Nanobody substitutions against bacterial peptidyl-tRNA hydrolase

The target is a bacterial peptidyl-tRNA hydrolase: MANPKMVIIVRKDLGMRKGKLAAQAAHAAQEAILDRSGPIPRLKDSPDILAWLADNFRKIVVSVNSEAELLELYRQAVERGINHYLVMDLGKTEFAGVKTYTALALGPASESEVDSLSGSLPLI

The starting nanobody, numbered sequentially like the target: EVQLVESGGGLVQAGGSLGLSCSASGLIFSEYYMGWYRQAPGKQREFVARITRKSTPYYADTVKGRFTISRDNAKNTVYLQMNSLKPEDTAVYYCSSQTEKGRYYWGQGTLVTVSS

The predicted pose of the binder on its target:
Amino acid sequence: MANPKMVIIVRKDLGMRKGKLAAQAAHAAQEAILDRSGPIPRLKDSPDILAWLADNFRKIVVSVNSEAELLELYRQAVERGINHYLVMDLGKTEFAGVKTYTALALGPASESEVDSLSGSLPLI
Amino acid sequence: EVQLVESGGGLVQAGGSLGLSCSASGLIFSEYYMGWYRQAPGKQREFVARITRKSTPYYADTVKGRFTISRDNAKNTVYLQMNSLKPEDTAVYYCSSQTEKGRYYWGQGTLVTVSS
């Protein structure tokens, strides 16, 4: 039985306030399931996303302590073809105006696939 | 206009082997992740295997060590060799292609029945 989940990785080193961190995680989760290539947004046609939505949409938030760690997880998700979304904040209100990678959603995908990348990361 | 066509399904005894293939047209094959999913009666379609644009394979835990995915970019074809088949492997097997951004295309499916 598939057991799809989403893991959201946030940059703990950035010291985001609770509200900002929550918004970045929400942004990652929202965009990970949407296909925006057409005239209106729609769900990606992924069996794992559909199964996840039909169940309890399990989400786990974990952390890394550097941009390099975040981007390495992103690279592996791309390499393996695992569904994902990388959040880049434009830096207008925080981060000194510098575009900043803040969060990454992995999945929804099978638990084994997502855990292969993120299973050792600490919960926040 | 993307078309994926599976072939190779059939009836096989437990412990046996079966090879599936999927021919792709209407896409630049080398640019896609290719994969196999399966759906047993009354169940949701589930991931079986994926092969990347660089031909690196990934497998669901339930098939790892028994199934082998491969691709031939010259023939626009992806293959699934299934060994040591179990009755639990009985399903319709679907070929998939996907872009990095998560757009999927699907074949019609081919039925694999594993008898005990």

All structures and binding outcomes here are computer predictions, not measurements.

Trial 1 is Y32H/S55G, in the nanobody's CDR1 and CDR2, where neither original residue steadily touches the target. Predicted affinity is about the same, so the starting design remains the current lead. The replacements make no steady contact either, which probably explains the indifference.

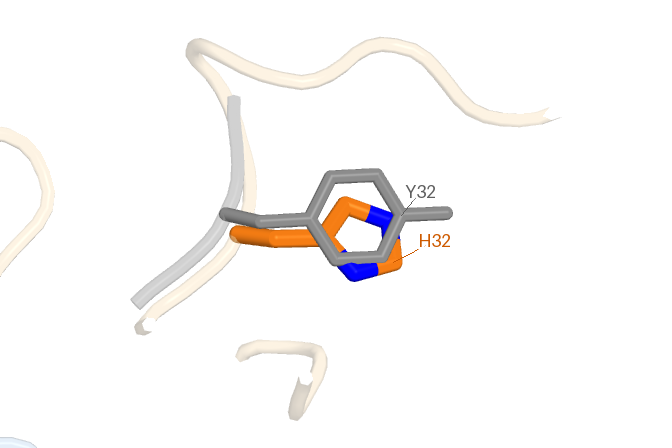
Y32H, with no target residue near enough to draw; close-ups show old side chains in gray, new ones in orange and target residues in blue. Only one of the repeated predictions is pictured each time, with dashes for its possible hydrogen bonds; the text follows the consensus of the predictions, so the two can differ.

Trial 2 makes the substitution G102Q in CDR3, where the glycine only grazes target K44. The variant is predicted to bind better and becomes the current lead. Q102 packs against target K44, N83 and H84, and hydrogen bonds to K44 and the H84 backbone. Glutamine's reach and polar amide likely let it use a surface that glycine leaves empty.

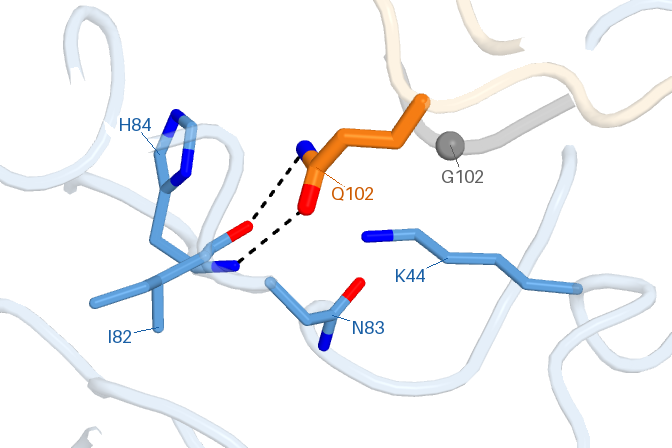
G102Q with target K44, I82, N83 and H84.

Trial 3 combines Y58D/R103N. In CDR2, Y58 rests against target R80, while R103 in CDR3 hydrogen bonds to target S37. The pair is computed to be highly unfavorable and is dropped. No reliable binding pose emerges. Aspartate might seem a natural partner for R80, but it lacks the ring's broad packing surface. Either substitution could be responsible, though.

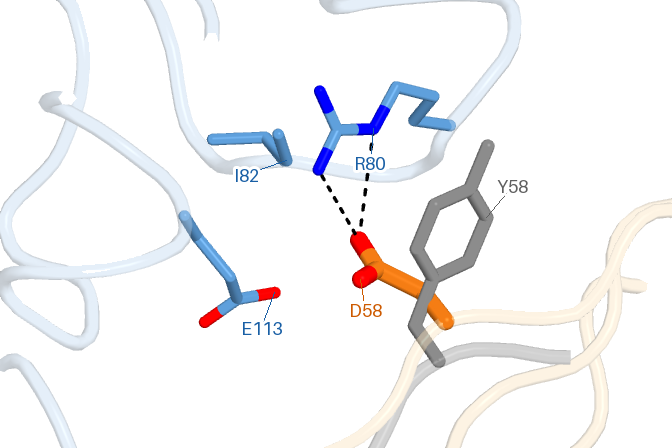
Y58D with target R80, I82 and E113.

In trial 4, Y33F/Y104N changes two tyrosines. Y33 in CDR1 hydrogen bonds to the backbone of target V78 and packs against R80 and G81; Y104 in CDR3 lies against target D45 and S46. Predicted affinity decreases, and the lead stands. F33 contacts target E79, R80 and G81 but has no hydroxyl for the V78 bond, and N104 trades packing for a hydrogen bond to the D45 backbone. Nanobody T52 also loses target R80, and Q102 stops packing against K44, so the cost may be spread across several sites.

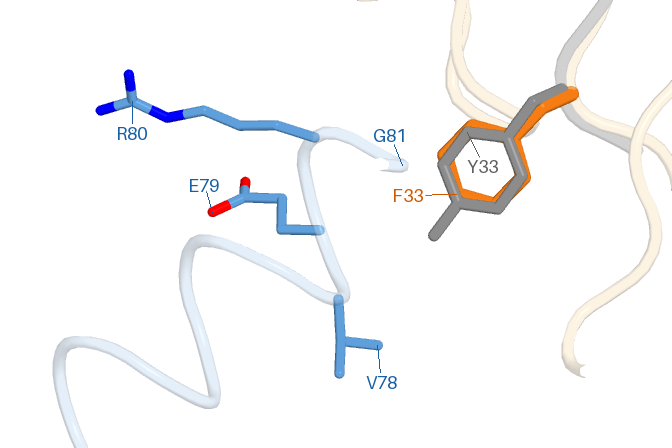
Y33F with target V78, E79, R80 and G81.

Trial 5 tries Y33F/Q102G, again altering the tyrosine bonded to target V78, along with the glutamine that engages target K44, N83 and H84. This scores below the current lead and is discarded. F33 behaves as before, T52 again loses target R80, and G102 merely brushes target K44 and D45. Undoing the gain from trial 2 plausibly explains much of the decline, although Y33F may contribute.

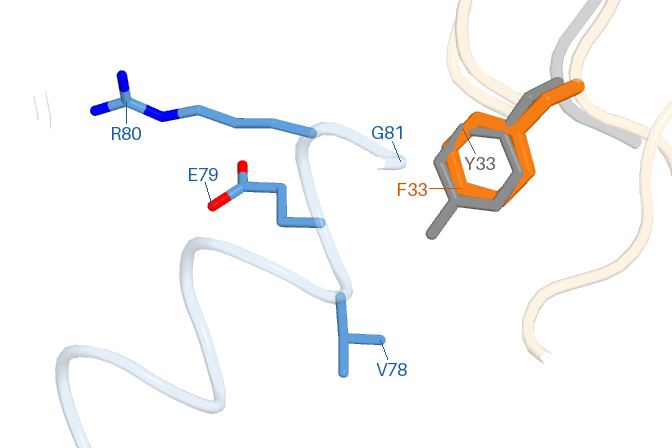
Y33F beside target V78 through G81.

Trial 6 is R53K/Y104R. R53 in CDR2 has no steady target contact, and Y104 packs against target D45 and S46. Predicted affinity increases, and both substitutions carry forward. K53 stays out of contact, while R104 hydrogen bonds to the D45 backbone. Elsewhere, framework D61 gains a hydrogen bond to target S112, Q98 loses one to the backbone of target G81, and Q102 gives up packing against K44 and H84. A positive charge near the acidic D45 could help, but neither substitution is tested alone, and N104 makes the same backbone bond in a variant that fares worse.

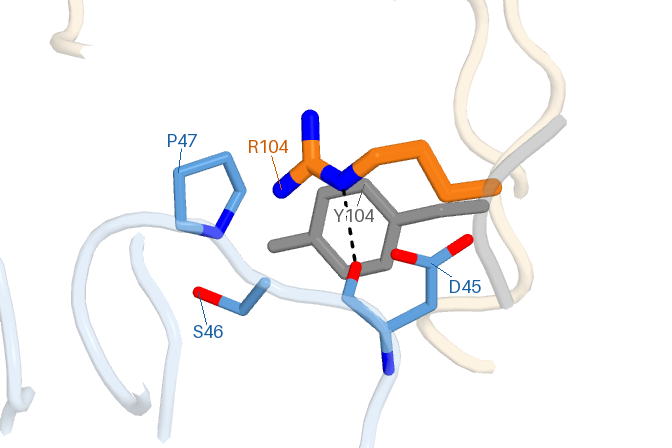
Y104R with target D45, S46 and P47.

Trial 7 applies Q98F/R103I in CDR3. By now Q98 only skims target G81, and R103 has no steady partner. The pair is computed to be favorable, giving a new current lead. F98 still only skims G81, and I103 makes no steady contact. Q102 swaps its hydrogen bond to target K44 for packing, while framework Q44 and F47 lose touch with target A51 and E113, respectively. These contacts do not explain the gain; an effect on the loop's shape is one possibility.

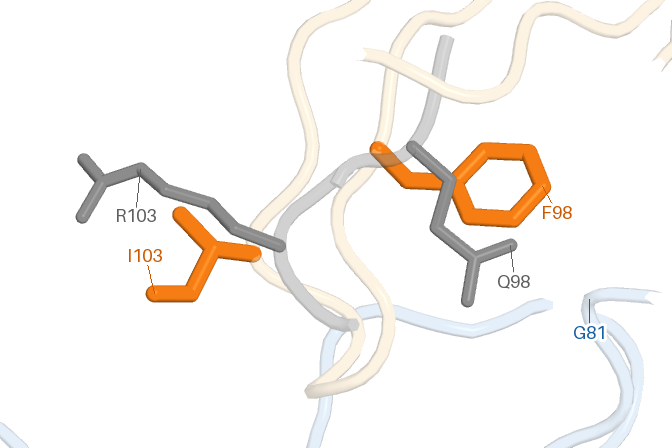
Q98F/R103I with target G81.

Trial 8, R50Q/R104G, replaces two arginines. R50 in CDR2 forms a salt bridge with target E113, hydrogen bonds to the R80 backbone and packs against G81. R104 bonds to and leans on target D45. The variant is predicted to bind far worse and is set aside. It has no dependable pose. Glutamine cannot form the salt bridge and glycine has no side chain to pack, so both sites may suffer.

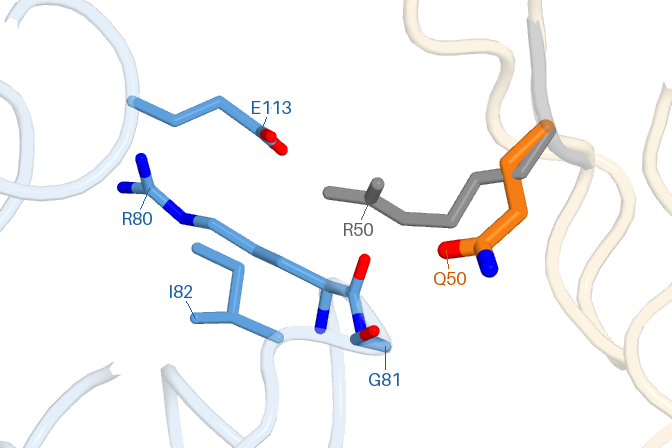
R50Q overlaid on the lead's pose, with target R80, G81, I82 and E113.

Trial 9 is R50L/Y58F, changing the arginine that links target R80 and E113 and the tyrosine lying against R80. Predicted affinity falls sharply, so neither is kept. The complex has no convincing arrangement. Phenylalanine preserves the ring, whereas leucine offers neither charge nor a side-chain hydrogen bond, making R50L the likelier cause.

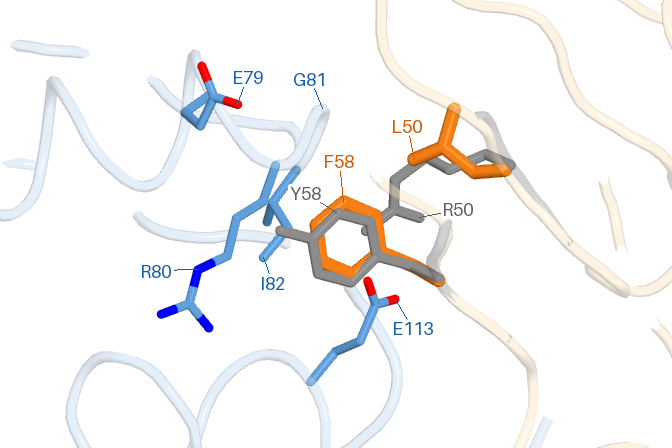
R50L/Y58F overlaid on the lead's pose, with target E79 through I82 and E113.

Trial 10 makes the single substitution T52R in CDR2, where threonine packs against target R80. It scores far below the current lead and is rejected. R52 packs against target E79 and forms a salt bridge with it, but the R80 contact is gone. A long, positive side chain probably fits poorly beside the target's arginine, and the new salt bridge does not compensate.

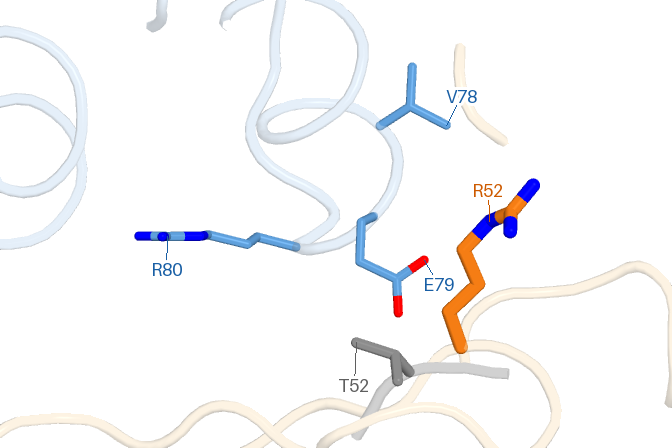
T52R with target V78, E79 and R80.

Trial 11 pairs Y33F/R104K. Y33 bonds to the backbone of target V78 and touches G81, and R104 engages target D45. Predicted affinity is essentially unchanged, and the lead is retained. F33 packs against target E79 and G81, K104 has no steady contact, and framework W106 adds packing against D45. Two hydrogen bonds disappear at little net cost, suggesting that neither is essential here and that Y33F need not be the main problem in trials 4 and 5.

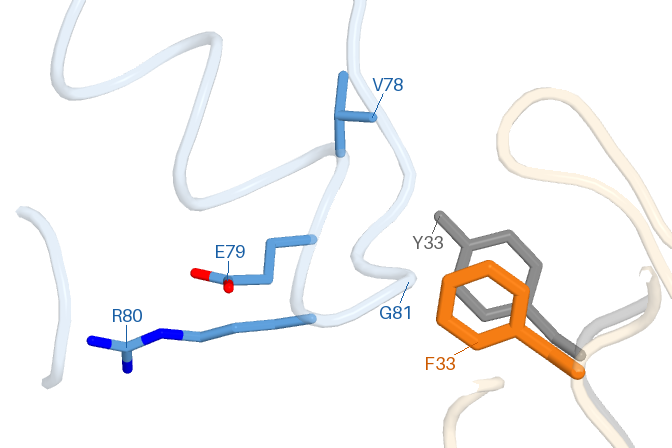
Y33F near target V78, E79, R80 and G81.

Trial 12 puts T52E at the threonine that touches target R80. This is computed to be strongly unfavorable and is not adopted. No trustworthy pose is found. Although glutamate complements R80 in charge, it also lands near target E79. Since arginine does badly too, the position may simply not suit long, charged side chains.

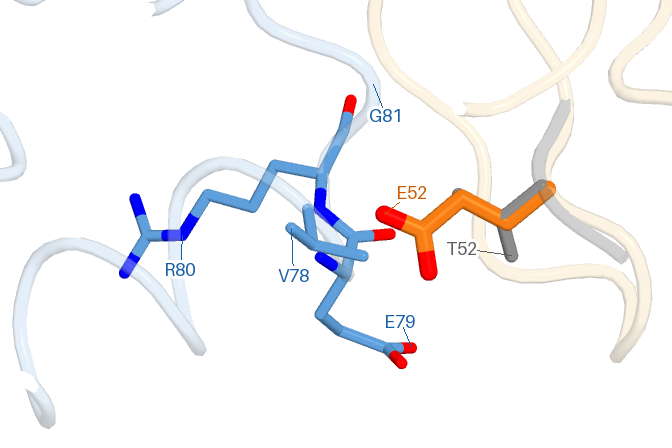
T52E overlaid on the lead's pose, with target V78 through G81.

Trial 13 is E100M in CDR3, where glutamate packs against target V78. The variant is predicted to bind much worse, leaving the lead in place. M100 touches target V78, G81 and H84, but Q102 loses target N83 and R104 loses its hold on D45. Methionine looks a reasonable match for a valine, yet it may settle in at the expense of the rest of the loop.

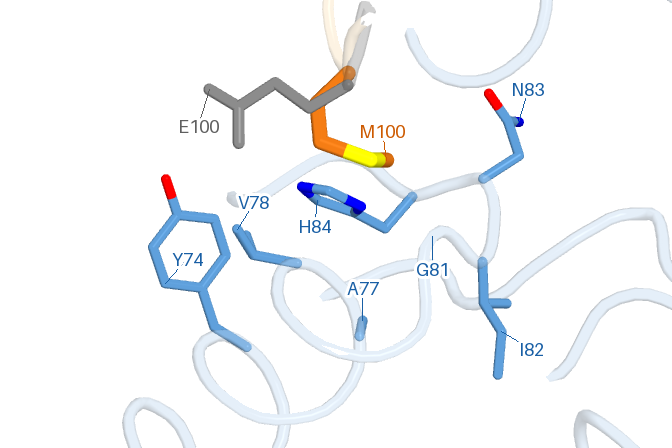
M100 replacing E100, with target V78, G81, H84 and their neighbors.

Trial 14 tests T52V at the contact with target R80. It scores about level with the current lead, which stays. V52 keeps the R80 packing. Valine has nearly threonine's shape without the hydroxyl, so compact shape seems to matter more here than hydrogen bonding.

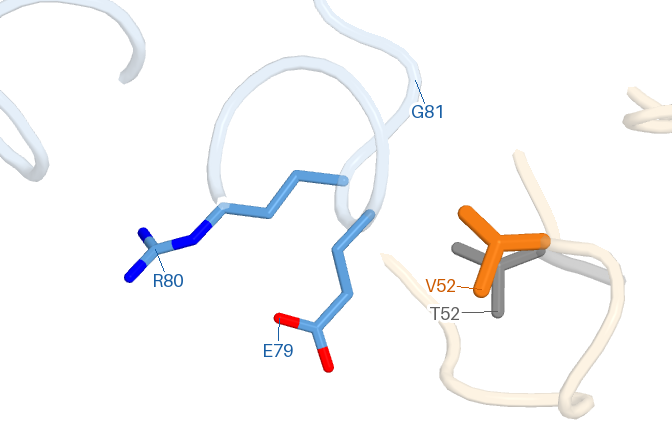
T52V with target E79, R80 and G81.

Trial 15 combines R50F/F98T. R50 engages target R80, G81 and E113, while F98 lightly touches G81. Predicted affinity decreases steeply, and the pair is dropped. The pose becomes uncertain. An aromatic ring cannot supply arginine's salt bridge or backbone hydrogen bond, though losing F98 may also matter.

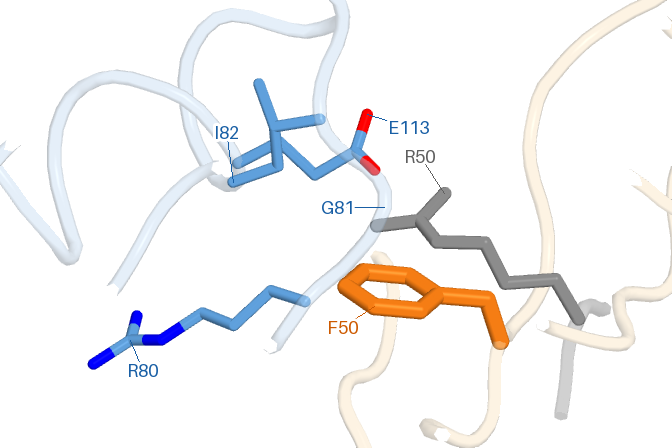
R50F with target R80, G81, I82 and E113.

Trial 16 is R50K/Y58E, at the two residues that meet target R80 through a backbone hydrogen bond and ring packing, respectively. The result scores well below the current lead and is discarded. No credible pose results. Lysine keeps the charge but lacks arginine's forked hydrogen-bonding group, and glutamate removes the ring while adding negative charge near target E113. With both changed, lysine's own effect remains unknown.

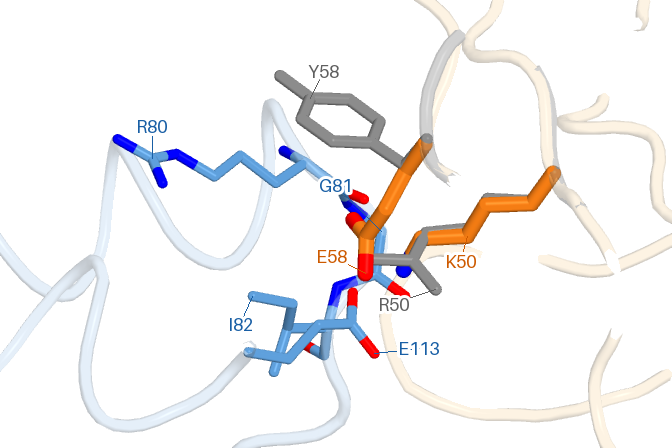
R50K/Y58E overlaid on the lead's pose, with target R80, G81, I82 and E113.

Trial 17 makes R50G alone, removing the side chain that reaches target R80, G81 and E113. It is predicted to bind far worse, so R50 stays. The nanobody again lacks a reliable pose. This isolates position 50 and supports the inference that losing the arginine drives much of the damage in the paired trials.

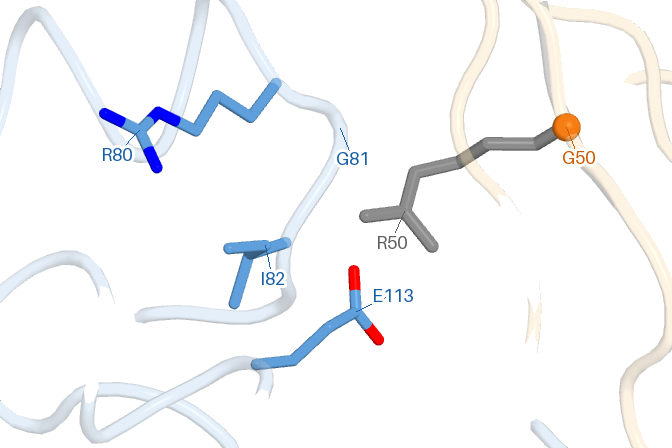
R50G overlaid on the lead's pose, with target R80, G81, I82 and E113.

Trial 18 is R50N/T52I, changing the salt-bridge partner of target E113 and the threonine against target R80. The combination is computed to be very unfavorable and is not kept. Its pose is unresolved. Short, neutral asparagine probably cannot span R80 and E113, which leaves no separate verdict on isoleucine.

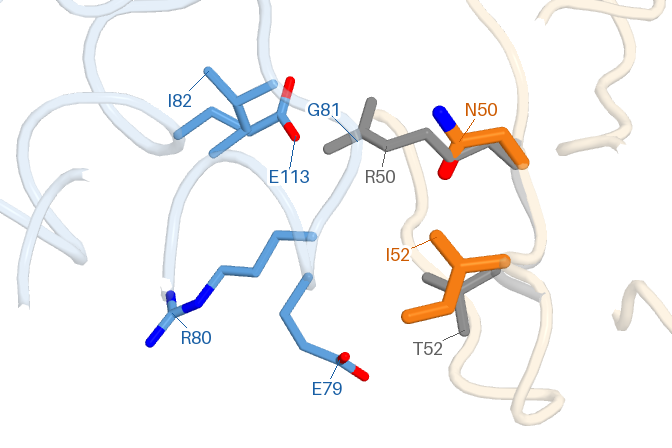
R50N/T52I overlaid on the lead's pose, with target E79 through I82 and E113.

The best design is the lead from trial 7, carrying R53K/Q98F/G102Q/R103I/Y104R. It has a confidently modelled interface and is predicted to bind far better than the starting nanobody.

Its sequence is: EVQLVESGGGLVQAGGSLGLSCSASGLIFSEYYMGWYRQAPGKQREFVARITKKSTPYYADTVKGRFTISRDNAKNTVYLQMNSLKPEDTAVYYCSSFTEKQIRYWGQGTLVTVSS

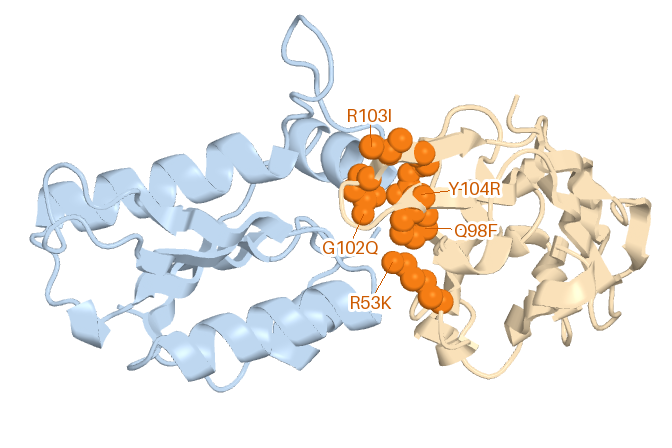
The final complex, with the target pale blue, the nanobody pale orange and the substituted side chains as orange spheres.

The predictions favor a binder anchored on target V78 through G81, where a helix runs into a loop, and on nearby E113. Arginine at nanobody position 50 is the clearest preference, joining a salt bridge to a backbone hydrogen bond. Around it, they favor compact threonine or valine at 52 and an aromatic ring at 33. Tyrosine at 58 is worth keeping against target R80, though it is never changed alone.

In CDR3, the predictions favor glutamate over methionine at 100, against target V78, and glutamine over glycine at 102, against target K44 and N83. Arginine, or possibly lysine, suits 104 near target D45, while F98 and I103 help as a pair for unclear reasons. The framework contributes untested contacts: Y37, R45 and W106 pack against target P47, W106 bonds to D45, and D61 bonds to S112. The changes to avoid are replacing R50, putting long, charged side chains at 52, and gaining contacts at one position while dislodging its neighbors.